# Designing an antibody against the cyanophage baseplate Pam3 plug gp18 domain-containing protein

The target, from Secundilactobacillus: MAQYDTIPCDPNQLPYEYTIIFDGKAYTLGFQYNEFSDQITVSISDDDGLIAREPLVLKQPIFQAVHYKDRLPLIELMPIDESGNEIEVNIDNLNLTVEIADTSTDLTDVGDDDG

The starting Fv, numbered sequentially along its heavy (H:) and light (L:) chains: VH: EVQLQESGPSLVKPSQTLSLTCSVTGDSISRGRQSWIRKFPGNKLEYMGYISYSGATIYHPSLKSRISITRDTSKNQHYLQLSSVTTEDTATYYCANKDLYYWGEGTLVTVSA VL: DIVLTQSPATLSVTPGDSVSLSCRASQSVRNRLHWYQQKSHESPRLLIKYTSESVSGIPSRFSGSGSGTDFTLSINSVETEDFGMYFCQQSIGPIYTFGGGTKLEIK

A model of the two together, with the target as the first chain:
């Protein structure tokens, strides 16, 4: 199993946002709950404003839209449940059994190498 | 055995940049988060931010215009820079690894004219 | 910001007493609450992680309990080596915060 770095999301504080720096550039990640779709959504913004907003879906990479490629960071973020038992991302499992993984991190650091 | 050691100046003048180094032995810094924490007079601890093993950084909002956390994995070191310091930045500075599991010994930095 | 409030600020006890230290969070931190000890001239040491999980090398007289917003560190039969500062810390948010600490001192 692979072991990735993760991006924090506190489901108890929705909606909220924080600044994160990828590759030397600052972005704002925002998280909110959409009651109509029953989904948690994540947005990414730079100094020029909102770039994208997408739902958190298990094993679905976010912020990969081609038409925003020049503004988006060169990373791959994806909600992952390594237990294999979860069927969705929701308020109860996010930041517990489901985490937002940075799958662009070093793949040589597989999960059986926990030091 | 994992060991962390902070190094840098103990006295810094106001408006200068505080620069600290954390030297790590016994584990690779590329395998976890590297954090900086400071303890103010009066025993108040403040988490300043981290650099992840992917190189992403998160900083305390009150510090984000003045702080830089970087690393050099070939030297197994990570670094704190805090610009435009004032006397309110006088504190003991700690580095920490593996999500605050391992702590350095701490270094007192005094900001005084 | 998630504020962690520790009480009491100072606790004076005799070795052999059993004590409880309180940490309250301004909003739920689920089980992402950790306890640290800092003795004079030492760096912080992790005592209890995730509310109640033991840490290797920490004496069994230290235990943690609670959930959500209300947390307790218990020390059963305080020893002379236990005097010092105790801090709680939350890891639920993107920026960790610490409580103001409880000083455990000899009566």
């Amino acid at each position: 199993m692979a072991q990735y770095d993760t991006i924090p999301c506190d489901p108890n504080q929705l909606p909220y946002e924080y600044t994160i720096i990828f590759d030397g550039k600052a972005y704002t990640l925002g998280f909110q709950y959409n009651e109509f779709s029953d989904q948690i959504t994540v947005s990414i913004s730079d100094d020029d404003g909102l770039i994208a907003r997408e739902p958190l879906v298990l094993k679905q990479p976010i912020f990969q839209a081609v038409h925003y490629k020049d503004r988006l960071p060169l990373i791959e973020l994806m909600p992952i449940d390594e237990s294999g038992n979860e069927i969705e991302v929701n308020i109860d499992n996010l930041n517990l059994t489901v985490e937002i993984a940075d799958t662009s991190t070093d793949l040589t650091d597989v999960g059986d190498d926990d030091g | 055995e994992v060991q962390l050691q902070e190094s840098g100046p103990s006295l810094v003048k106001p408006s200068q940049t505080l620069s600290l180094t954390c030297s790590v032995t016994g584990d690779s810094i590329s395998r976890g988060r590297q954090s900086w924490i400071r303890k103010f007079p009066g025993n108040k601890l403040e988490y300043m931010g981290y650099i992840s093993y992917s190189g992403a950084t998160i900083y305390h909002p009150s510090l984000k215009s003045r702080i830089s956390i970087t690393r050099d994995t070939s030297k197994n070191q990570h670094y704190l820079q805090l610009s435009s310091v004032t006397t309110e930045d006088t504190a003991t500075y700690y580095c920490a690894n593996k999500d605050l599991y391992y702590w350095g010994e701490g270094t007192l930095v005094t900001v005084s004219a | 910001d998630i504020v962690l409030t520790q009480s009491p600020a100072t606790l004076s006890v005799t070795p052999g007493d059993s004590v409880s230290l309180s940490c309250r969070a301004s909003q739920s931190v689920r089980n992402r609450l950790h306890w640290y000890q800092q003795k004079s001239h030492e760096s912080p040491r992790l005592l209890i992680k995730y509310t109640s999980e033991s840490v290797s090398g920490i004496p069994s007289r230290f235990s943690g309990s609670g959930s959500g917003t209300d947390f307790t560190l218990s020390i059963n039969s305080v020893e002379t080596e236990d005097f010092g500062m105790y801090f709680c810390q939350q890891s639920i948010g993107p920026i960790y915060t610490f409580g103001g600490g409880t000083k455990l001192e000899i009566k």

Every structure and binding effect here is a computer prediction, not a measurement.

## Heavy and light chain loops

Round 1 models H:K98→R with L:R32→Y, and the pair appears to impair binding. H:K98, in CDR-H3, has no lasting target contact, while L:R32, in CDR-L1, lies against the target's N95 and hydrogen-bonds to its backbone. Losing that arginine may matter, but the variant cannot be placed reliably. The starting design remains the incumbent, the best so far.

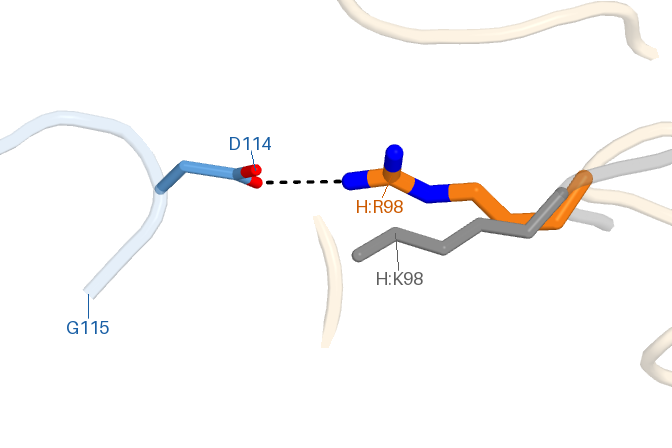
H:K98→R near the target's D114 and G115, with the old side chain gray, the new one orange and target residues blue. Here and below, any dashes link polar atoms that lie close in one sampled model; the discussion ignores those that don't recur across predictions.

In round 2, H:R33→D with H:T57→S is predicted to reduce affinity. H:R33, in CDR-H1, forms a salt bridge with the target's D5 and a hydrogen bond to the T6 backbone. H:T57, in CDR-H2, pairs backbones with I21. The new pose is uncertain, but aspartate could repel D5.

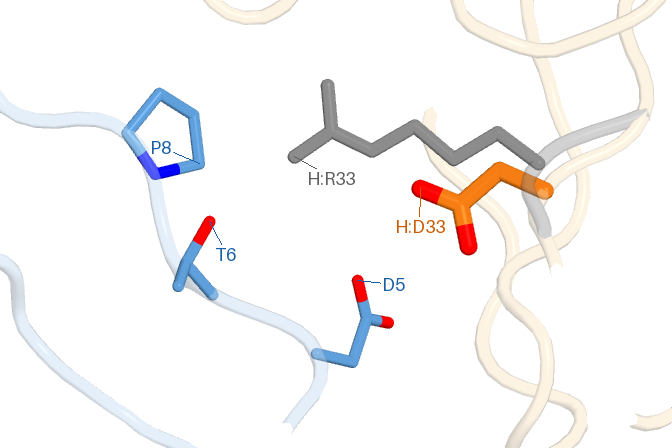
H:R33→D laid onto the earlier pose, with the target's D5, T6 and P8.

If H:S54→P and H:Y59→A are applied in round 3, binding is expected to go down. These CDR-H2 residues supply a hydrogen bond to the target's D102 and a contact with I21, respectively. Proline cannot donate that bond and alanine has little reach, though no dependable pose confirms either explanation.

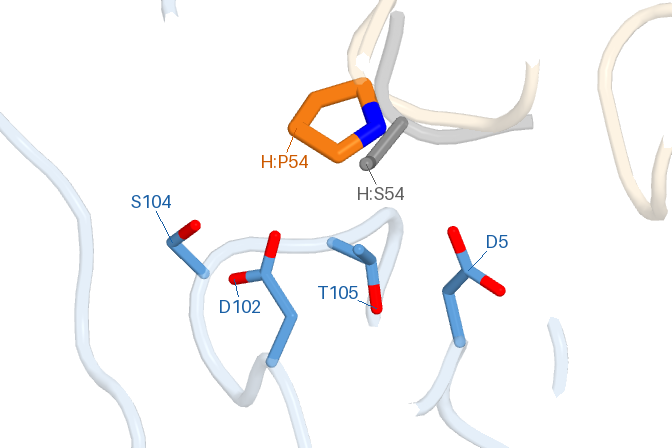
H:S54→P laid onto the earlier pose, with the target's D5, D102 and T105.

Under round 4's H:R33→N and L:S28→N, predicted affinity moves downward. L:S28, in CDR-L1, only grazes the target's N12, and the variant's placement is unresolved. Both replacements of H:R33 remove its positive charge, which suggests it matters here, although neither is tested alone.

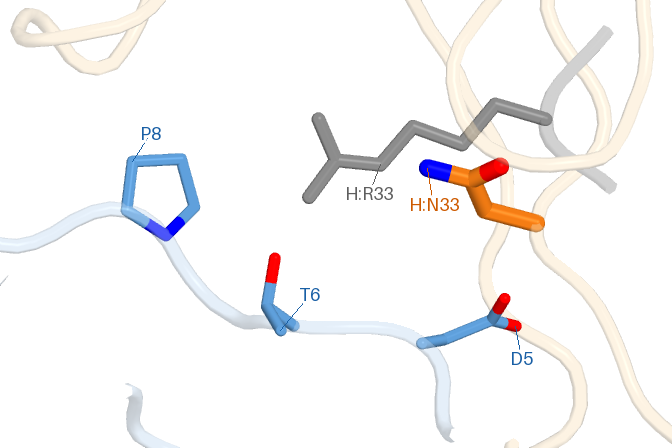
H:R33→N beside the target's D5, T6 and P8.

## CDR-H2 and its neighbors

Judged against the incumbent, round 5's H:I58→F variant has a looser predicted hold. The isoleucine nestles among the target's P8, Y18 and I20. Phenylalanine is also hydrophobic, so its shape may be the problem, but there is no trustworthy pose to check.

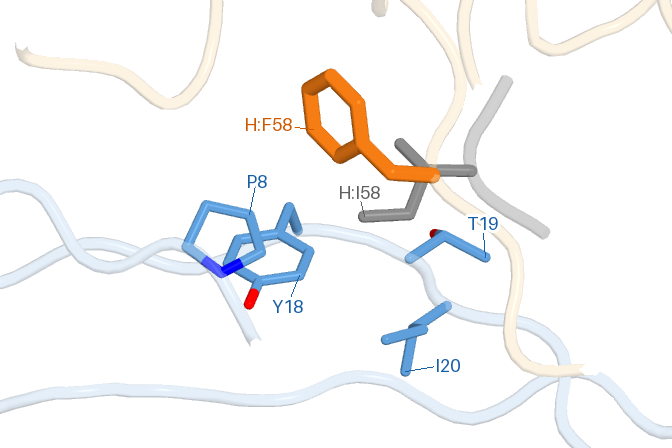
H:I58→F among the target's P8, Y18 and I20.

Round 6 models H:Y53→N with H:S54→L, and binding appears to weaken. The changes remove a ring resting on the target's Y4, D5 and T105, and a hydroxyl bonded to D102. With the pose in doubt, their effects cannot be separated.

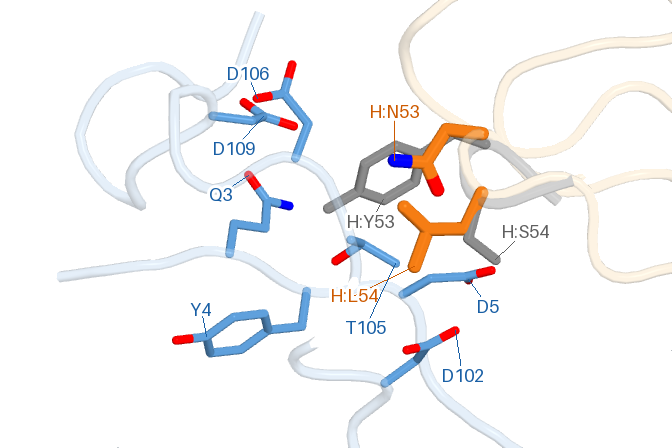
H:Y53→N and H:S54→L laid onto the earlier pose, with the target's Y4, D5, D102 and T105.

In round 7, H:T57→I is predicted to enhance affinity greatly. Isoleucine keeps the backbone hydrogen bond with the target's I21 and adds side-chain contact with it. It retains threonine's strand-friendly branching while shedding the hydroxyl, which plausibly suits this hydrophobic strand. Elsewhere, L:R32 gains a hydrogen bond to N95, L:I92 loses one, and L:P94 leaves P8. This becomes the incumbent.

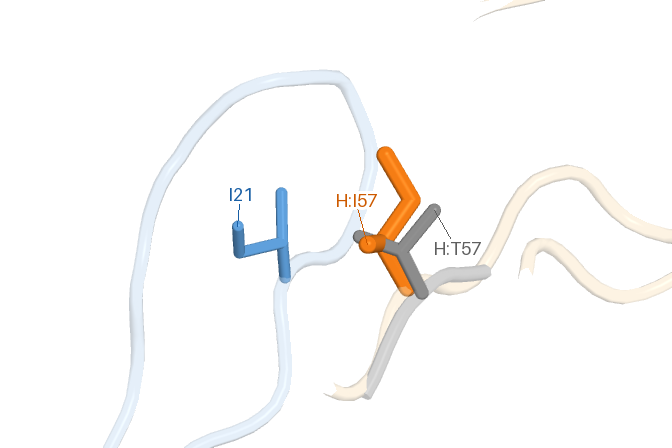
H:T57→I beside the target's I21.

If H:I29→N and H:S52→M are added in round 8, binding is expected to go up. Position H:29, in CDR-H1, goes from no stable contact to brushing the target's L107 and V110. At H:52, a hydrogen bond to D5 gives way to methionine lying against D5, I7 and D102.

The pose shifts: H:R31 forms a salt bridge with D114, H:Y53 and L:I92 gain backbone hydrogen bonds to D5 and N95, and H:R33 releases T6. Broader packing may help, though neither change can claim the credit alone. Both carry forward.

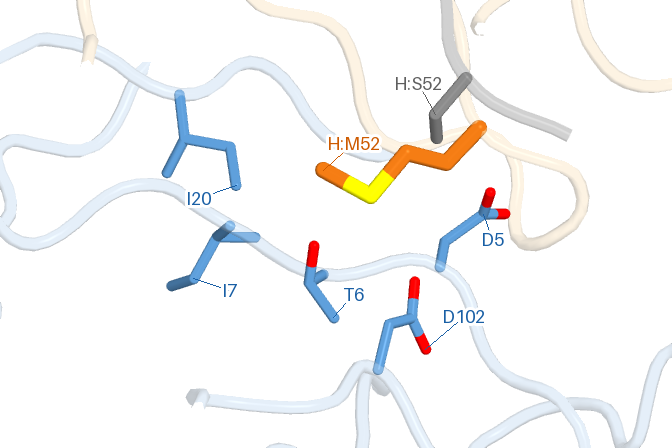
H:S52→M among the target's D5, I7 and D102.

## CDR-L3, CDR-H2 and the light chain framework

Under round 9's L:G93→Y, predicted affinity moves sharply downward. This CDR-L3 glycine lightly touches the target's P8 and Q13. Tyrosine settles against Q13, but H:I58 loses P8. The loop may need glycine's small size or flexibility.

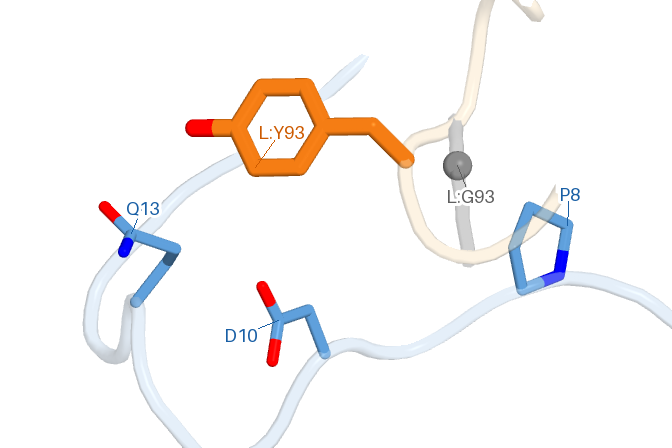
L:G93→Y near the target's P8, D10 and Q13.

Judged against the incumbent, round 10's variant with H:S54→M and L:P94→A has a firmer predicted hold. Methionine trades serine's hydrogen bond to the target's D102 for contact with D5, T6, I7, I75 and D102, plus a backbone bond to D5. In CDR-L3, alanine touches P8 and Y18 as proline does, and makes a backbone hydrogen bond to Y16, plausibly through the NH that proline lacks.

As the pose shifts, H:M52 moves from D5 to P8, H:R31 reaches L107, and H:R33 regains T6. The salt bridges to D5 and D114 disappear, so they seem dispensable here. Both changes join the incumbent, their separate contributions unknown.

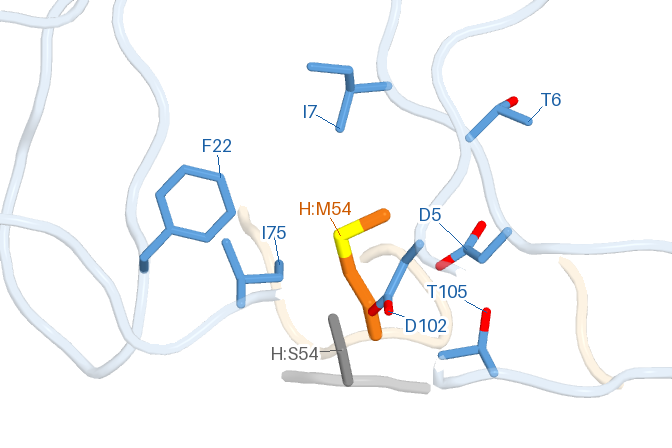
H:S54→M among the target's D5, T6, I7, I75 and D102.

Round 11 models H:I57→F with L:K49→N, and the pair appears to impair binding severely. Phenylalanine keeps the backbone bond to the target's I21 and leans on that residue, so touching I21 is evidently not enough. The framework lysine skims the acidic tail, D113 to G115, which asparagine no longer contacts. In the shifted pose, H:R31 swaps L107 for Y4, D102 and S104, H:M52 loses P8, and H:M54 loses its bond to D5.

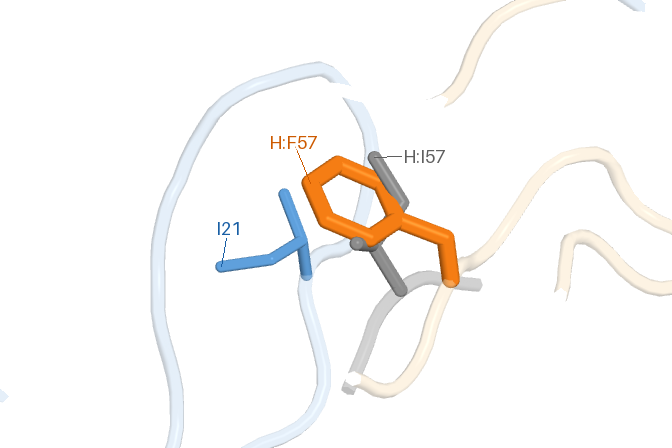
H:I57→F beside the target's I21.

In round 12, H:I58→L with H:Y59→F is predicted to reduce affinity greatly. Phenylalanine preserves the contact with the target's I21, while leucine keeps Y18 and I20 but misses P8. The binder shifts, also separating H:M52 from P8 and H:Y53 from T105. Together with round 5, this suggests that isoleucine's shape matters at H:58, although the lost tyrosine hydroxyl may contribute.

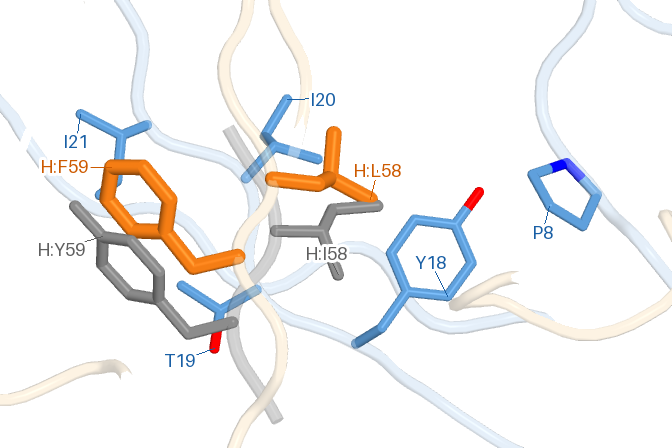
H:I58→L and H:Y59→F with the target's P8, Y18, I20 and I21.

If H:M54→N and L:K49→H are applied in round 13, binding is expected to go down steeply. Asparagine keeps the target's I75 and D102, with a backbone bond to the latter, but gives up D5, T6 and I7. Histidine loses the acidic tail. The pose moves, taking H:M52 off P8 and H:A56 off F22. Methionine's reach may be missed, as may the lysine's charge, also removed in round 11.

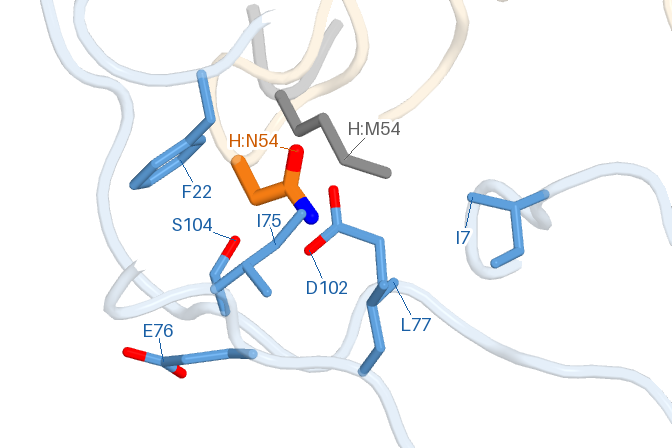
H:M54→N near the target's I7, I75 and D102.

## CDR-H3 and the tip of CDR-H2

Under round 14's H:D99→H, predicted affinity moves downward. The CDR-H3 aspartate has no persistent target contact, whereas histidine hydrogen-bonds to D5, and H:R33 recovers its D5 salt bridge. However, the shifted pose costs the contacts of H:R31 with L107 and H:M52 with P8, along with H:Y53's backbone bond to D5. Those losses may outweigh the gains.

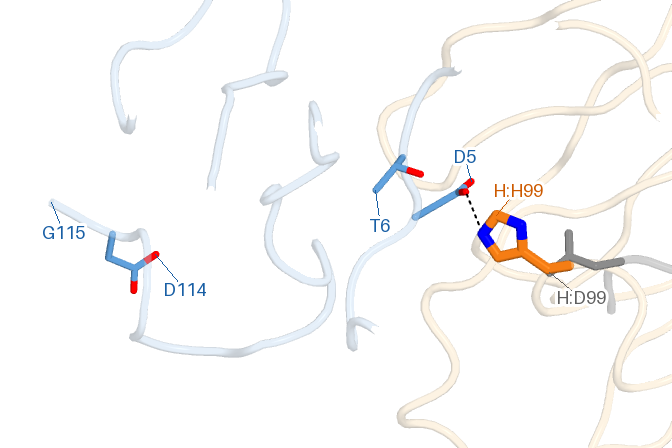
H:D99→H near the target's D5 and T6.

Judged against the incumbent, round 15's H:Y102→L variant has a predicted hold neither firmer nor looser. Neither side chain engages the target steadily from this CDR-H3 position. CDR-H1 gains contacts with G111 and D112, while the H:R33 bond to T6 and the H:M52 contact with P8 lapse. These may cancel out, and the incumbent stays.

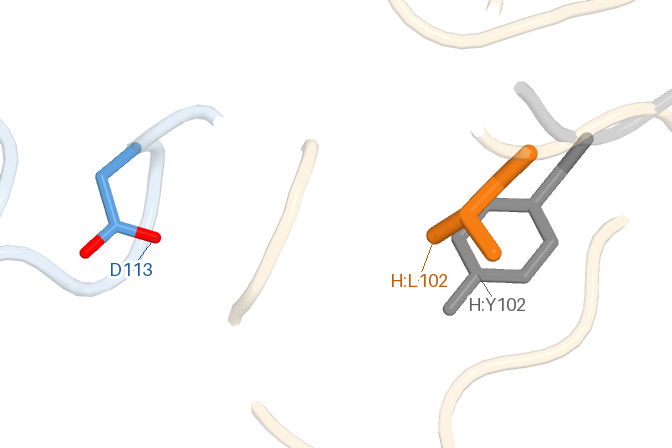
H:Y102→L near the target's D113.

Round 16 models H:Y53→W with H:G55→R, and binding appears to weaken. Tryptophan keeps tyrosine's contacts with the target's D5, T105 and L107 and adds V110. Arginine brushes D23 as well as the I21 that glycine grazes. Elsewhere, H:K98 gains a salt bridge with D114 and L:Q27 a hydrogen bond to Q13. The contacts do not explain the decline, and the changes are dropped.

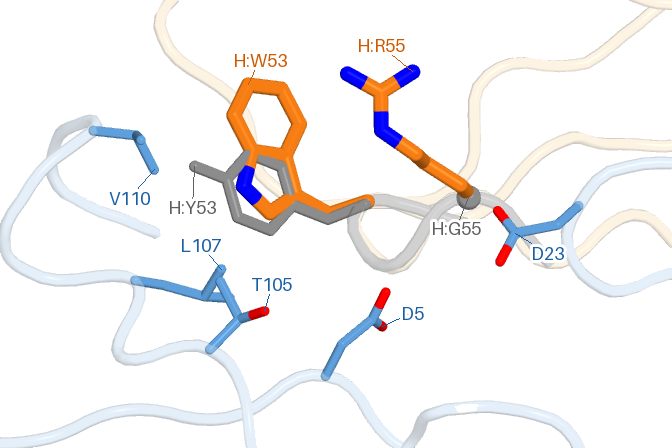
H:Y53→W and H:G55→R with the target's D5, D23, T105, L107 and V110.

## The complete interface

The best design comes from round 10 and carries H:I29→N, H:S52→M, H:S54→M, H:T57→I and L:P94→A. It is predicted to bind far better than the start, with a confidently modeled interface.

Its sequence: VH: EVQLQESGPSLVKPSQTLSLTCSVTGDSNSRGRQSWIRKFPGNKLEYMGYIMYMGAIIYHPSLKSRISITRDTSKNQHYLQLSSVTTEDTATYYCANKDLYYWGEGTLVTVSA VL: DIVLTQSPATLSVTPGDSVSLSCRASQSVRNRLHWYQQKSHESPRLLIKYTSESVSGIPSRFSGSGSGTDFTLSINSVETEDFGMYFCQQSIGAIYTFGGGTKLEIK

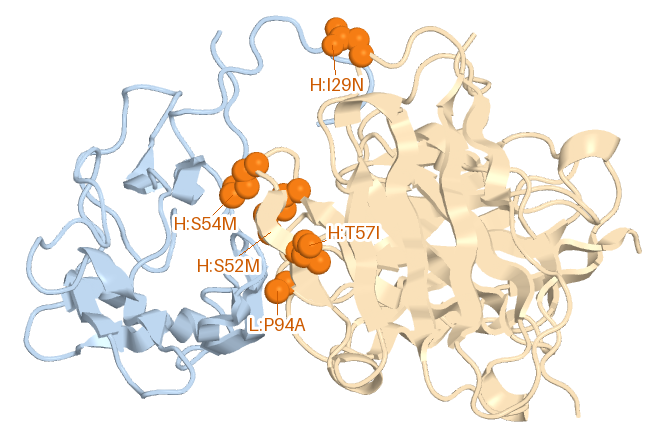
The final complex, with the target pale blue, the binder pale orange and side chains that differ from the start as orange spheres.

## What this target wants

The predictions favor an interface centered on CDR-H2. Along the target's Y18 to F22 strand, that means isoleucine at H:57, pairing backbones with I21, and isoleucine at H:58, fitted against P8, Y18 and I20. H:A56 and H:Y59 flank them. Flexible methionines at H:52 and H:54 together cover D5 to P8, I75 and D102, while H:Y53 lies against D5, T105 and L107.

Around that core, the favored design keeps H:R31 against L107 and V110, and H:R33 bonded to the T6 backbone. On the light chain, L:R30 bonds to the I91 and L94 backbones, L:R32 engages N95 and E99, and L:I92 touches D10. Small residues suit L:93 and L:94, with alanine at the latter bonding to Y16.

The predictions argue against an aromatic ring at H:58 or L:93 and against histidine at H:99. Less certainly, because those changes come in pairs, they discourage phenylalanine at H:57, shortening H:M54, and removing the positive charge at H:33, L:32 or L:49. Extra contacts alone do not ensure better predicted binding, particularly when they come at the expense of the packing around P8.